The target is a TPR repeat from Nonlabens ulvanivorans.

Target sequence: MKKMFFIILLLCSAMGWSQDAFAKAESLFNSEQYEAAKPYINLYCKTTKKTPIILRRLGDIESHAQRYKKAFPYYKRLLDLDDSNPDYHFLYGGTLGLHAKESSKLEALGYLDDIKFHLKKAASLDPNHVEARWHWYNYIVSCLES

Starting antibody Fv, with VH and VL each numbered sequentially: VH: EVQLQQSGAELVKPGASVKLSCTASGFDFTDYFMHWVKQRPEQGLEWIGRINPELDRSKYDPKFQGKATITADTSSNTAYLQLSSLTSEDTAVYYCARGGDFDYWGQGTTLTVSS VL: DIVLTQSQKFMSTSVGDRVSVTCKASQNIGKWLAWYQQKPGQSPKALIYSASNRHSGVPDRFTGSGSGTDFTLTISNVQSEDLAEYFCQQLNSYPVTFGGGTKLEIK

A model of the two together, with the target as the first chain:
């Protein structure tokens, strides 16, 4: 009886510790303190599987820091888990576009087909935001093609 | 120090295939496109194609479509050029070059296709 | 395909001279032109990117100029080690293309 209660209490404490780290990371993320959130997200990931929300947060941290290439593996992983999510296509395509925008002309053209695919896919999967997603598509593609 | 180390000279028969390698060191392999360039004395420098190792996407000059296949292995930092159905026209020096600015080139691999 | 024409296949000069190598593009390529030096038996070496920017370690006697369709590599105070072939390259669009080369001989 006491040993079972201690084991249950230890498991609850470990789960509580992981939930505290996640809650702290979410609070920091929501207040736009992206770099400060990273250690808590990493701590949570050491004790739990990476979930879609964690992968998105890690990608968003790198993208907000303008480290666009470091965001790619996280967003690609999200698409591997669910390629029907319009937000995942939009995040990945948009981040590819932002990276290409700071690249040489030939490198930007080397990303252009994937940018077009993912931004078009996001628009087609989200009919409620079609105009906003097509506006972003036209902006990015026009910048890269000029 | 950035280095692109290419595989050694090849002597092959017509109709065969060959796979040339280019191993990168001194930089993050996925940060750069890797290009392949053919050089013959009378034809000068010809761009074959390139790979983006980050996206695993290749692009070729139309003249090399079906002739060349460019791949990469990010675990070994190595890009490959495979040439198929070899003819005497494939006898050349082949270079790899780091993309963006083509700022670093491999030492070249001499391929000789002899009947 | 964008054709790059180096109209001078051979040039001969003397140590200390100034020489200009020209490259003409078949269409507007903006600033997206590079220059390379290739010495006999060696791989190409990058000299100039974006028409006018020297790569690190390139002597300042090498100067790139031009935009659009007409480009020039100028070598001031030519040295004996400048014996090489010089190629232009466009990086404006796929497929990537090169000029035919200009062989510089030192008297």
């Amino acid at each position: 009886m006491k040993k079972m209660f201690f084991i249950i209490l230890l498991l609850c404490s470990a789960m509580g510790w992981s939930q505290d780290a996640f809650a702290k990371a979410e609070s920091l993320f929501n207040s736009e303190q992206y770099e400060a959130a990273k250690p808590y997200i990493n701590l949570y990931c050491k004790t739990t599987k990476k979930t879609p929300i964690i992968l998105r947060r890690l990608g968003d941290i790198e993208s907000h820091a303008q480290r666009y290439k470091k965001a790619f593996p996280y967003y690609k992983r999200l698409l591997d888990l669910d390629d029907s999510n319009p937000d995942y296509h939009f995040l990945y395509g948009g981040t590819l576009g932002l990276h290409a925008k700071e690249s040489s002309k030939l490198e930007a053209l080397g990303y252009l087909d994937d940018i077009k695919f993912h931004l078009k896919k996001a628009a087609s999967l989200d009919p409620n935001h079609v105009e906003a997603r097509w506006h972003w598509y036209n902006y990015i593609v026009s910048c890269l093609e000029s | 120090e950035v280095q692109l180390q290419q595989s050694g000279a090849e002597l092959v028969k017509p109709g065969a295939s060959v796979k040339l390698s280019c191993t990168a060191s001194g930089f993050d392999f996925t940060d750069y496109f890797m290009h392949w360039v053919k050089q013959r004395p009378e034809q000068g420098l010809e761009w074959i194609g390139r790979i983006n190792p980050e996206l695993d996407r290749s692009k070729y000059d139309p003249k090399f479509q079906g002739k060349a296949t460019i791949t990469a292995d990010t675990s070994s930092n190595t890009a490959y050029l495979q040439l198929s159905s070899l003819t005497s026209e494939d006898t050349a020096v082949y270079y790899c070059a780091r993309g963006g600015d083509f700022d670093y080139w491999g030492q070249g691999t001499t391929l000789t296709v002899s009947s | 395909d964008i054709v790059l024409t180096q109209s001078q296949k051979f040039m001969s000069t003397s140590v200390g001279d100034r020489v200009s190598v020209t490259c003409k593009a078949s269409q507007n390529i903006g600033k997206w032109l590079a220059w390379y030096q290739q010495k006999p038996g060696q791989s190409p070496k990058a000299l100039i990117y974006s028409a006018s920017n020297r790569h690190s370690g390139v002597p300042d006697r090498f100067t790139g100029s031009g935009s659009g369709t007409d480009f020039t590599l100028t070598i001031s105070n030519v040295q004996s080690e400048d014996l090489a072939e010089y190629f232009c390259q466009q990086l404006n669009s796929y497929p990537v293309t090169f000029g035919g080369g200009t062989k510089l001989e030192i008297k």

Every structure here is computed rather than measured, as is every verdict on whether a change strengthens, weakens or preserves binding.

## Design 1

With VH N52→Q + VL N92→F, the binder may well bind the target far less avidly than the starting design, which serves as the reference. VH N52 in CDR-H2 only grazes target Y111, while VL N92 in CDR-L3 hydrogen-bonds to target K105. The variant has no reliable bound model. Phenylalanine's side chain cannot accept that bond, a plausible cost, though the two replacements cannot be separated.

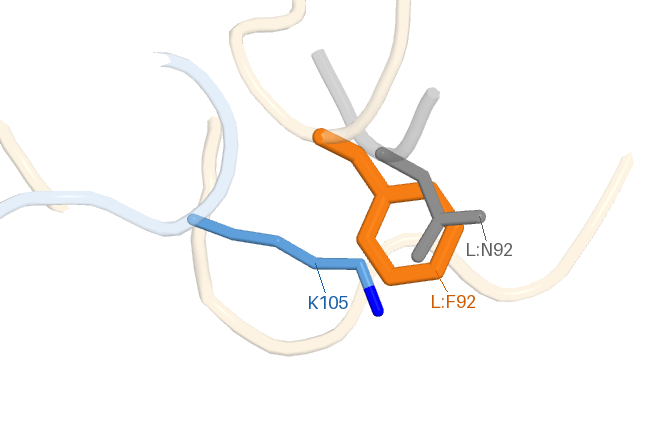
VL N92→F beside target K105, with the old side chain in gray, the new one in orange and target residues in blue. In every panel, a dashed line is a polar contact in that particular model; the text counts only contacts that most of the models share.

## Design 2

For the VH L55→F + VL Y94→F variant, we'd expect binding to be much weaker than the reference's. VH L55 rests against target Y111 and D114. VL Y94 lies against target L106 and L109 and hydrogen-bonds to the L106 backbone. Phenylalanine adds bulk at the first site and removes a hydroxyl at the second, but without a dependable model of the complex, neither can be singled out.

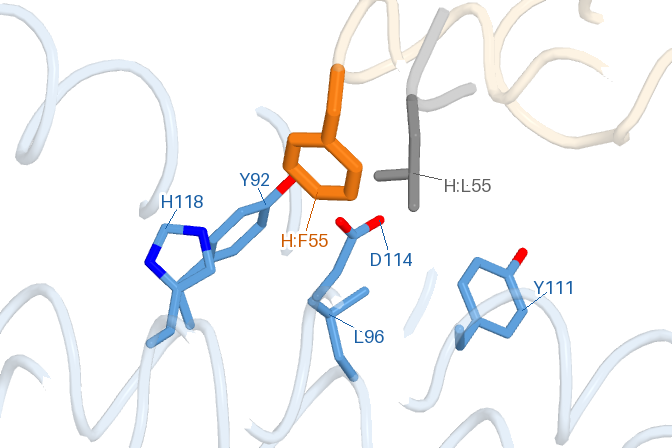
VH L55→F among target Y92, L96, Y111, D114 and H118.

## Design 3

VH R50→K + VH E54→G + VH G100→A on the target: probable severe impairment. In the reference, VH R50 brushes target G110. VH E54 leans on target K69 and F72 and holds K76 through a salt bridge and a backbone hydrogen bond. VH G100 in CDR-H3 makes a backbone hydrogen bond to target E107.

The variant cannot be placed with confidence. Glycine at VH 54 gives up all side-chain packing, and alanine may crowd the close approach at VH 100.

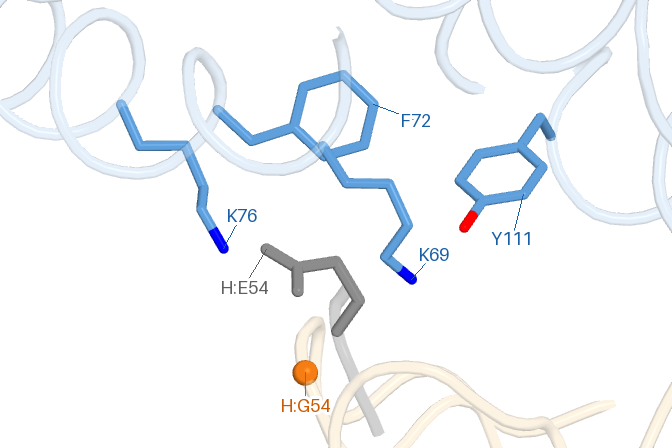
VH E54→G laid onto the reference pose, near target K69, F72, K76 and Y111.

## Design 4

With VL L91→Y + VL Y94→F, the binder is likely to hold the target far less tightly. Both original CDR-L3 residues touch target L106, and VL Y94 also reaches its backbone and L109. No convincing pose emerges. A tyrosine at VL 91 may be too large for the space around the target's leucine, although the hydroxyl missing from VL 94, as in design 2, could also contribute.

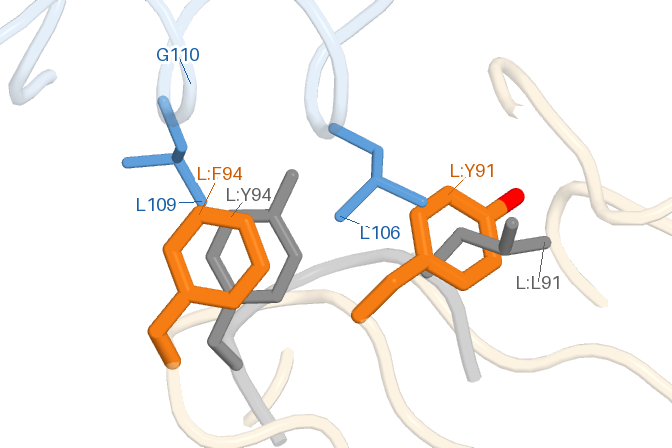
VL L91→Y + VL Y94→F beside target L106, L109 and G110.

## Design 5

For VH H35→I + VH G100→K + VL S93→M, we'd expect binding to fall well below the reference's. VH H35 and VL S93 only skim target L106, the serine also skimming L109, while VH G100 bonds to target E107 through its backbone. A lysine near that glutamate looks complementary, yet the modelled binding mode becomes uncertain. There may be too little room for a long side chain there, but the other replacements cloud the reading.

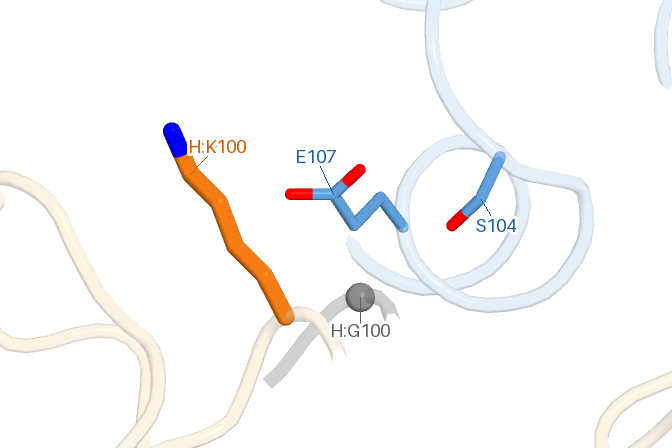
VH G100→K near target S104 and E107.

## Design 6

VH Y32→R + VH E54→Q on the target: probable improvement. VH Y32 in CDR-H1 has no lasting contact, whereas the arginine just reaches target E107. VH Q54 keeps the glutamate's packing against target K69 and F72 but gives up the salt bridge and backbone hydrogen bond to K76.

Nearby, VH D28 gains a salt bridge to target K69, VH T30 trades its backbone hydrogen bond to that lysine for a side-chain one, and VH F33 gains a backbone hydrogen bond to target E107. VL W32 loses touch with target S104. A better-seated CDR-H1 may outweigh the losses, though neither replacement is tested alone. Both are carried forward in the new reference.

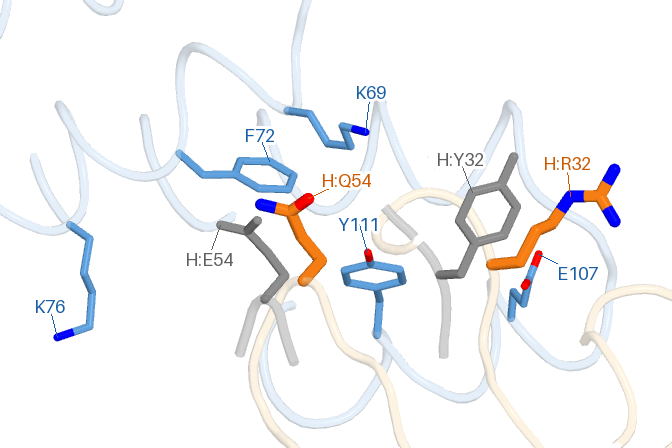
VH Y32→R + VH E54→Q with target K69, F72, K76, E107 and Y111.

## Design 7

With VH R57→Y + VL N92→D, the binder may well lose much of its avidity. VH R57 lies against target D114 and forms a salt bridge with it, which neutral tyrosine cannot reproduce. Aspartate at VL 92 could in principle turn the hydrogen bond with target K105 into a charge pair. No trustworthy pose supports that idea, and any benefit may be masked by the loss of the arginine.

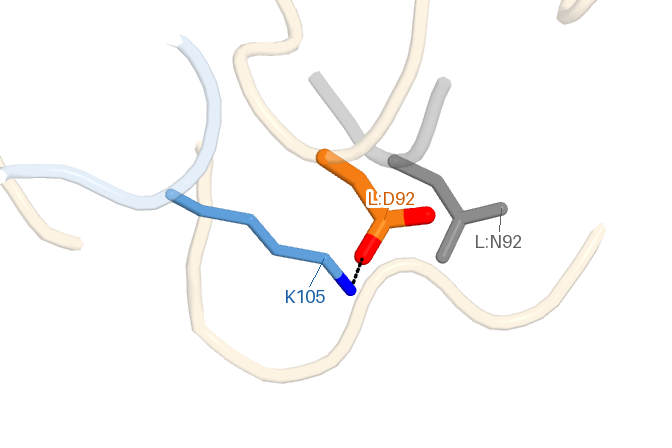
VL N92→D next to target K105.

## Design 8

For the VH R32→H + VH N52→Q + VH L55→F variant, we'd expect binding to be weaker than the reference's. Histidine at VH 32 loses the arginine's light touch on target E107. VH N52 hydrogen-bonds to target Y111 in this reference, but the longer glutamine merely rests against it. VH F55 keeps the leucine's contact with Y111 and extends to target F72, while VH Q54 loses its own contact with F72.

The added ring thus seems to displace a neighbor as polar contacts slip away. Since a pose survives here, VH Q52 and VH F55 may not be enough to explain designs 1 and 2.

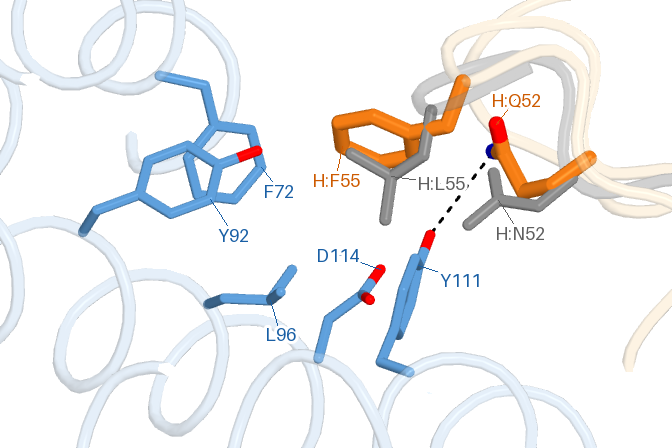
VH N52→Q + VH L55→F among target F72, Y92, L96, Y111 and D114.

## Design 9

VH N52→K + VH L55→F + VL N92→F on the target: probable major setback. The reference asparagines hydrogen-bond to target Y111 and K105 respectively, and VH L55 sits against Y111. The variant finds no well-defined placement. Replacing both short amides with a long cation and a nonpolar ring may undo polar anchoring on both chains, and VL F92 is shared with design 1.

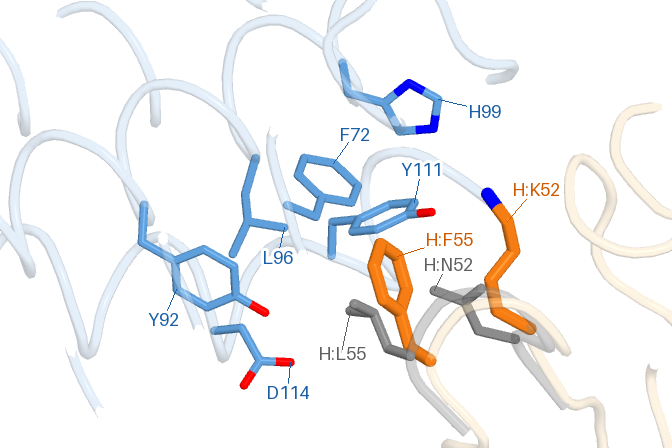
VH N52→K + VH L55→F laid onto the reference pose, near target F72, Y92, L96, Y111 and D114.

## Design 10

With VH R32→F + VH F33→K + VH N52→P, the binder is predicted to bind far less avidly. VH R32 grazes target E107, while VH F33 covers target E107, G110 and Y111 and makes a backbone hydrogen bond to E107. VH N52 bonds to target Y111. The complex is no longer modelled reliably. Lysine may fit poorly against this helix, and proline both removes the amide and constrains CDR-H2.

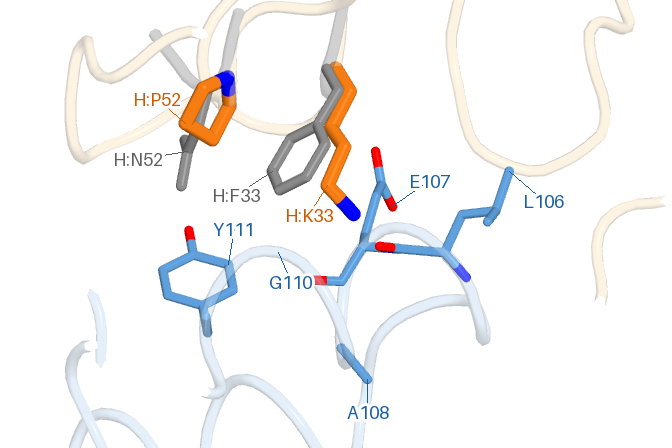
VH F33→K + VH N52→P laid onto the reference pose, against target L106, E107, G110 and Y111.

## Design 11

For VH F33→H + VL S93→I + VL Y94→P, we'd expect much weaker binding than the reference's. Histidine puts a smaller, polar ring where VH F33 meets target E107, G110 and Y111. VL S93 is marginal to target L106 and L109, but VL Y94 engages both. No secure pose is found. Proline removes the tyrosine's ring and hydroxyl and may reshape CDR-L3, so the result says little about the histidine itself.

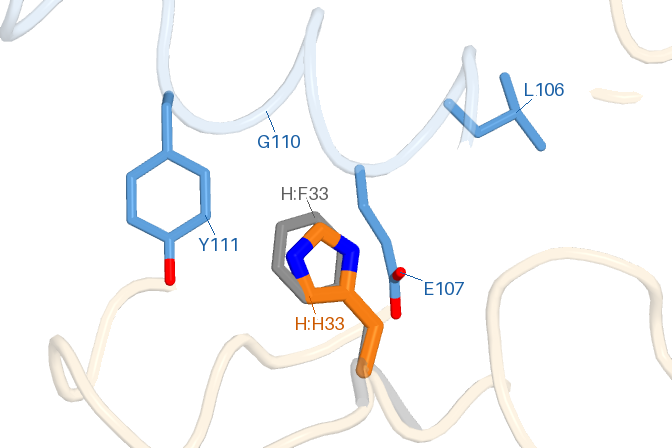
VH F33→H laid onto the reference pose, beside target L106, E107, G110 and Y111.

## Design 12

VH D28→N + VL W32→I on the target: probable steep decline. Each original residue meets a target lysine, VH D28 by a salt bridge to K69 and VL W32, in CDR-L1, by lying against K105. Asparagine removes the charge, and isoleucine lacks the broad face an indole offers a lysine. Either loss could explain why the variant has no settled binding mode.

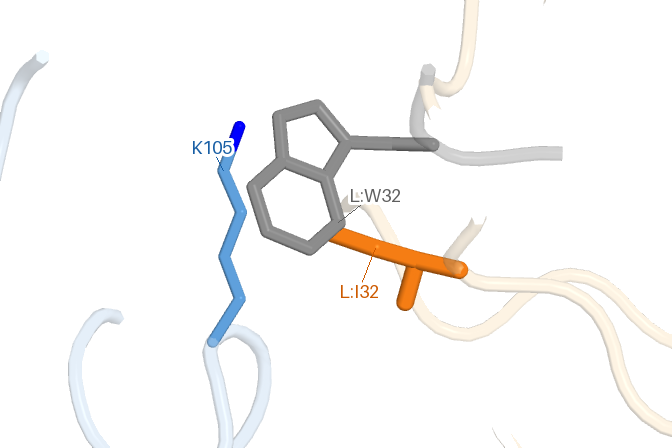
VL W32→I beside target K105.

## Design 13

With VH F33→Y + VH R57→K + VL Y94→L, the binder may well grip the target far more weakly. Each replacement keeps some of the original chemistry, yet no credible pose results. Tyrosine adds a hydroxyl where VH F33 lies close to target E107, G110 and Y111. Lysine keeps the charge facing target D114 but lacks arginine's geometry. Leucine stays hydrophobic beside target L106 and L109 but cannot reproduce the bond to the L106 backbone. The contacts do not reveal which matters most.

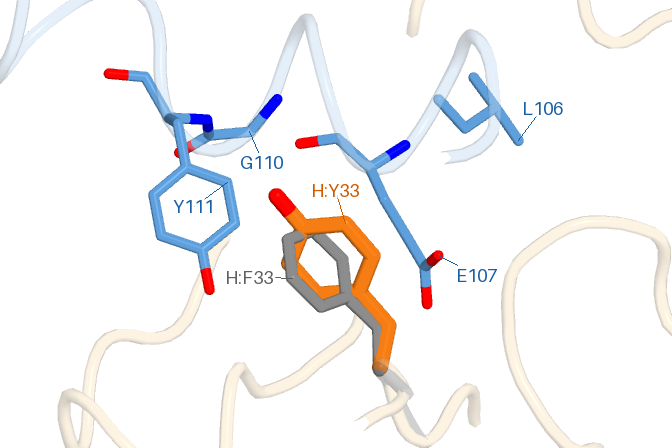
VH F33→Y laid onto the reference pose, near target L106, E107, G110 and Y111.

## Design 14

For the VH D28→F + VH G100→Y variant, we'd expect binding far below the reference's. Phenylalanine forfeits the salt bridge from VH D28 to target K69. VH G100 only brushes target S104 and E107 in this reference, but light contact need not mean room for a ring. The variant's placement is unresolved, which fits lost charge pairing, crowding of CDR-H3, or both.

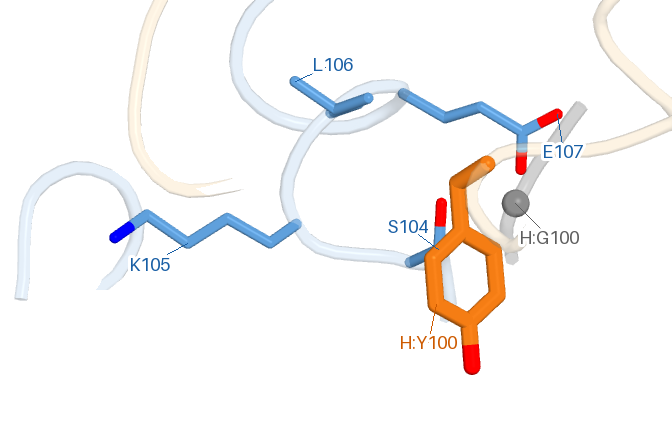
VH G100→Y laid onto the reference pose, by target S104, K105, L106 and E107.

## Design 15

VH G100→D + VL Y94→P on the target: probable heavy impairment. Aspartate brings a negative charge to where VH G100 approaches target S104 and the acidic E107. Proline again strips out the tyrosine that lies along target L106 and L109 and bonds to the L106 backbone. With no firm model of the complex, repulsion and a disrupted CDR-L3 both remain plausible causes.

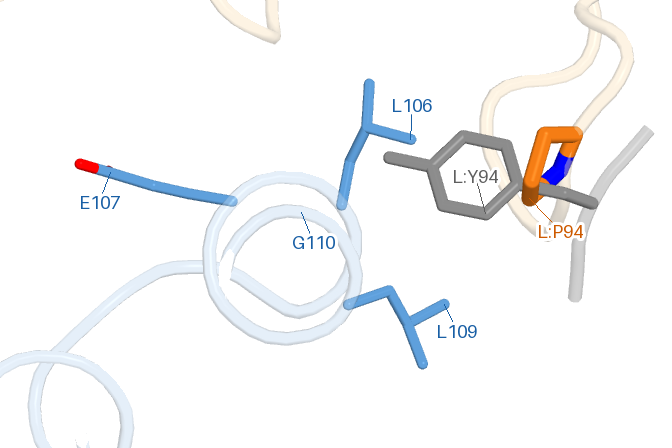
VL Y94→P near target L106, E107, L109 and G110.

## Design 16

With VH D31→F + VH R32→L, the binder is expected to bind much less avidly. VH D31 forms a salt bridge with target K69, and VH R32 sits at the edge of target E107. The variant cannot be positioned reliably. Making both CDR-H1 residues hydrophobic probably costs charge complementarity with this part of the target.

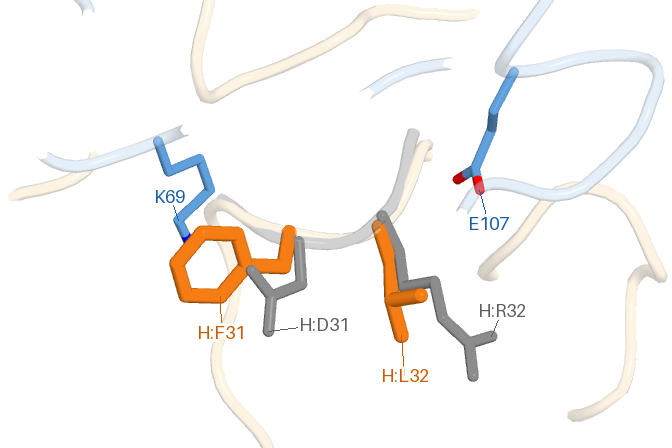
VH D31→F + VH R32→L laid onto the reference pose, with target K69 and E107.

## Design 17

For the VH F33→N + VH R50→A + VL L91→G variant, we'd expect binding to be stronger than the reference's. VH N33 gives up the ring's contact with target G110 and Y111. It keeps its packing and backbone hydrogen bond with target E107 and adds a bond to that residue's backbone. VH A50 loses the arginine's faint contact with target G110. VL G91 only skims target K105, L106 and L109, where leucine pressed against L106.

Elsewhere, VH H35 now rests on target L106, and VH N52 settles against target G110 and bonds to its backbone. VL Y94 loses its bond to the L106 backbone, so that bond appears dispensable in this setting, and VL V96 loses contact with L106. The smaller side chains may let the target helix sit closer to VH, though no single replacement can take the credit. All three are kept.

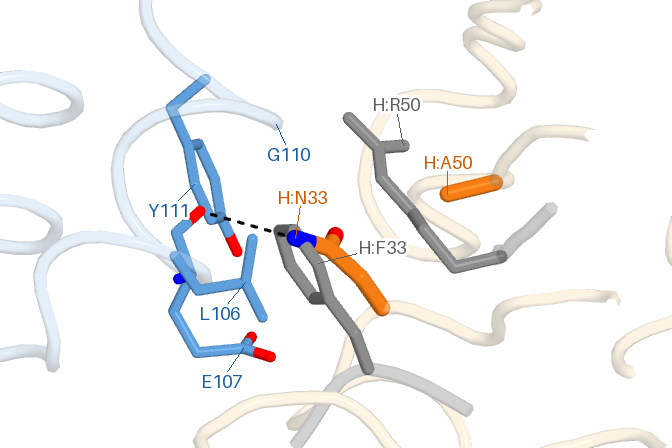
VH F33→N + VH R50→A against target L106, E107, G110 and Y111.

## What the target wants

Design 17 is the best overall, with a confidently modelled interface and far stronger predicted binding than the start. It carries VH Y32→R + VH F33→N + VH R50→A + VH E54→Q + VL L91→G.

Final sequence: VH: EVQLQQSGAELVKPGASVKLSCTASGFDFTDRNMHWVKQRPEQGLEWIGAINPQLDRSKYDPKFQGKATITADTSSNTAYLQLSSLTSEDTAVYYCARGGDFDYWGQGTTLTVSS VL: DIVLTQSQKFMSTSVGDRVSVTCKASQNIGKWLAWYQQKPGQSPKALIYSASNRHSGVPDRFTGSGSGTDFTLTISNVQSEDLAEYFCQQGNSYPVTFGGGTKLEIK

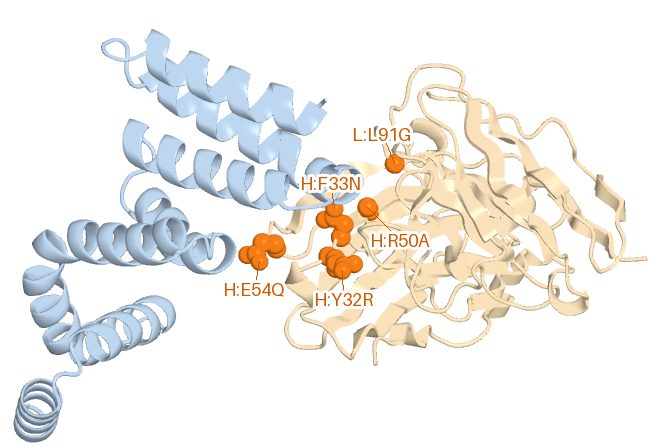
The final complex, with the target in pale blue, the binder in pale orange and side chains that differ from the start as orange spheres.

The predictions favor complementary charges around a largely helical site: acidic VH D28 and D31, with polar VH T30, at target K69, and basic VH R57 and K59 at target D114 and D113. Target K105 takes an aromatic face from VL W32 and hydrogen bonds from VL N92. Target L106 is surrounded by the rings of VH H35, VH F102 and VL Y94, the last also covering L109. VH Q54 and L55 supply medium-sized, uncharged side chains against the target's F72 and Y111 patch.

At the center, the predictions favor compact residues. Asparagines at VH 33 and 52 bond to the target backbone at E107 and G110, glycine at VH 100 approaches E107, and VH 50 and VL 91 are small. They disfavor designs that add bulk at VH 100 or VL 91, remove the charges facing target K69 or D114, or replace VL W32, N92 or Y94. Because every replacement is tested in combination, these preferences are firmer as a pattern than at any one position.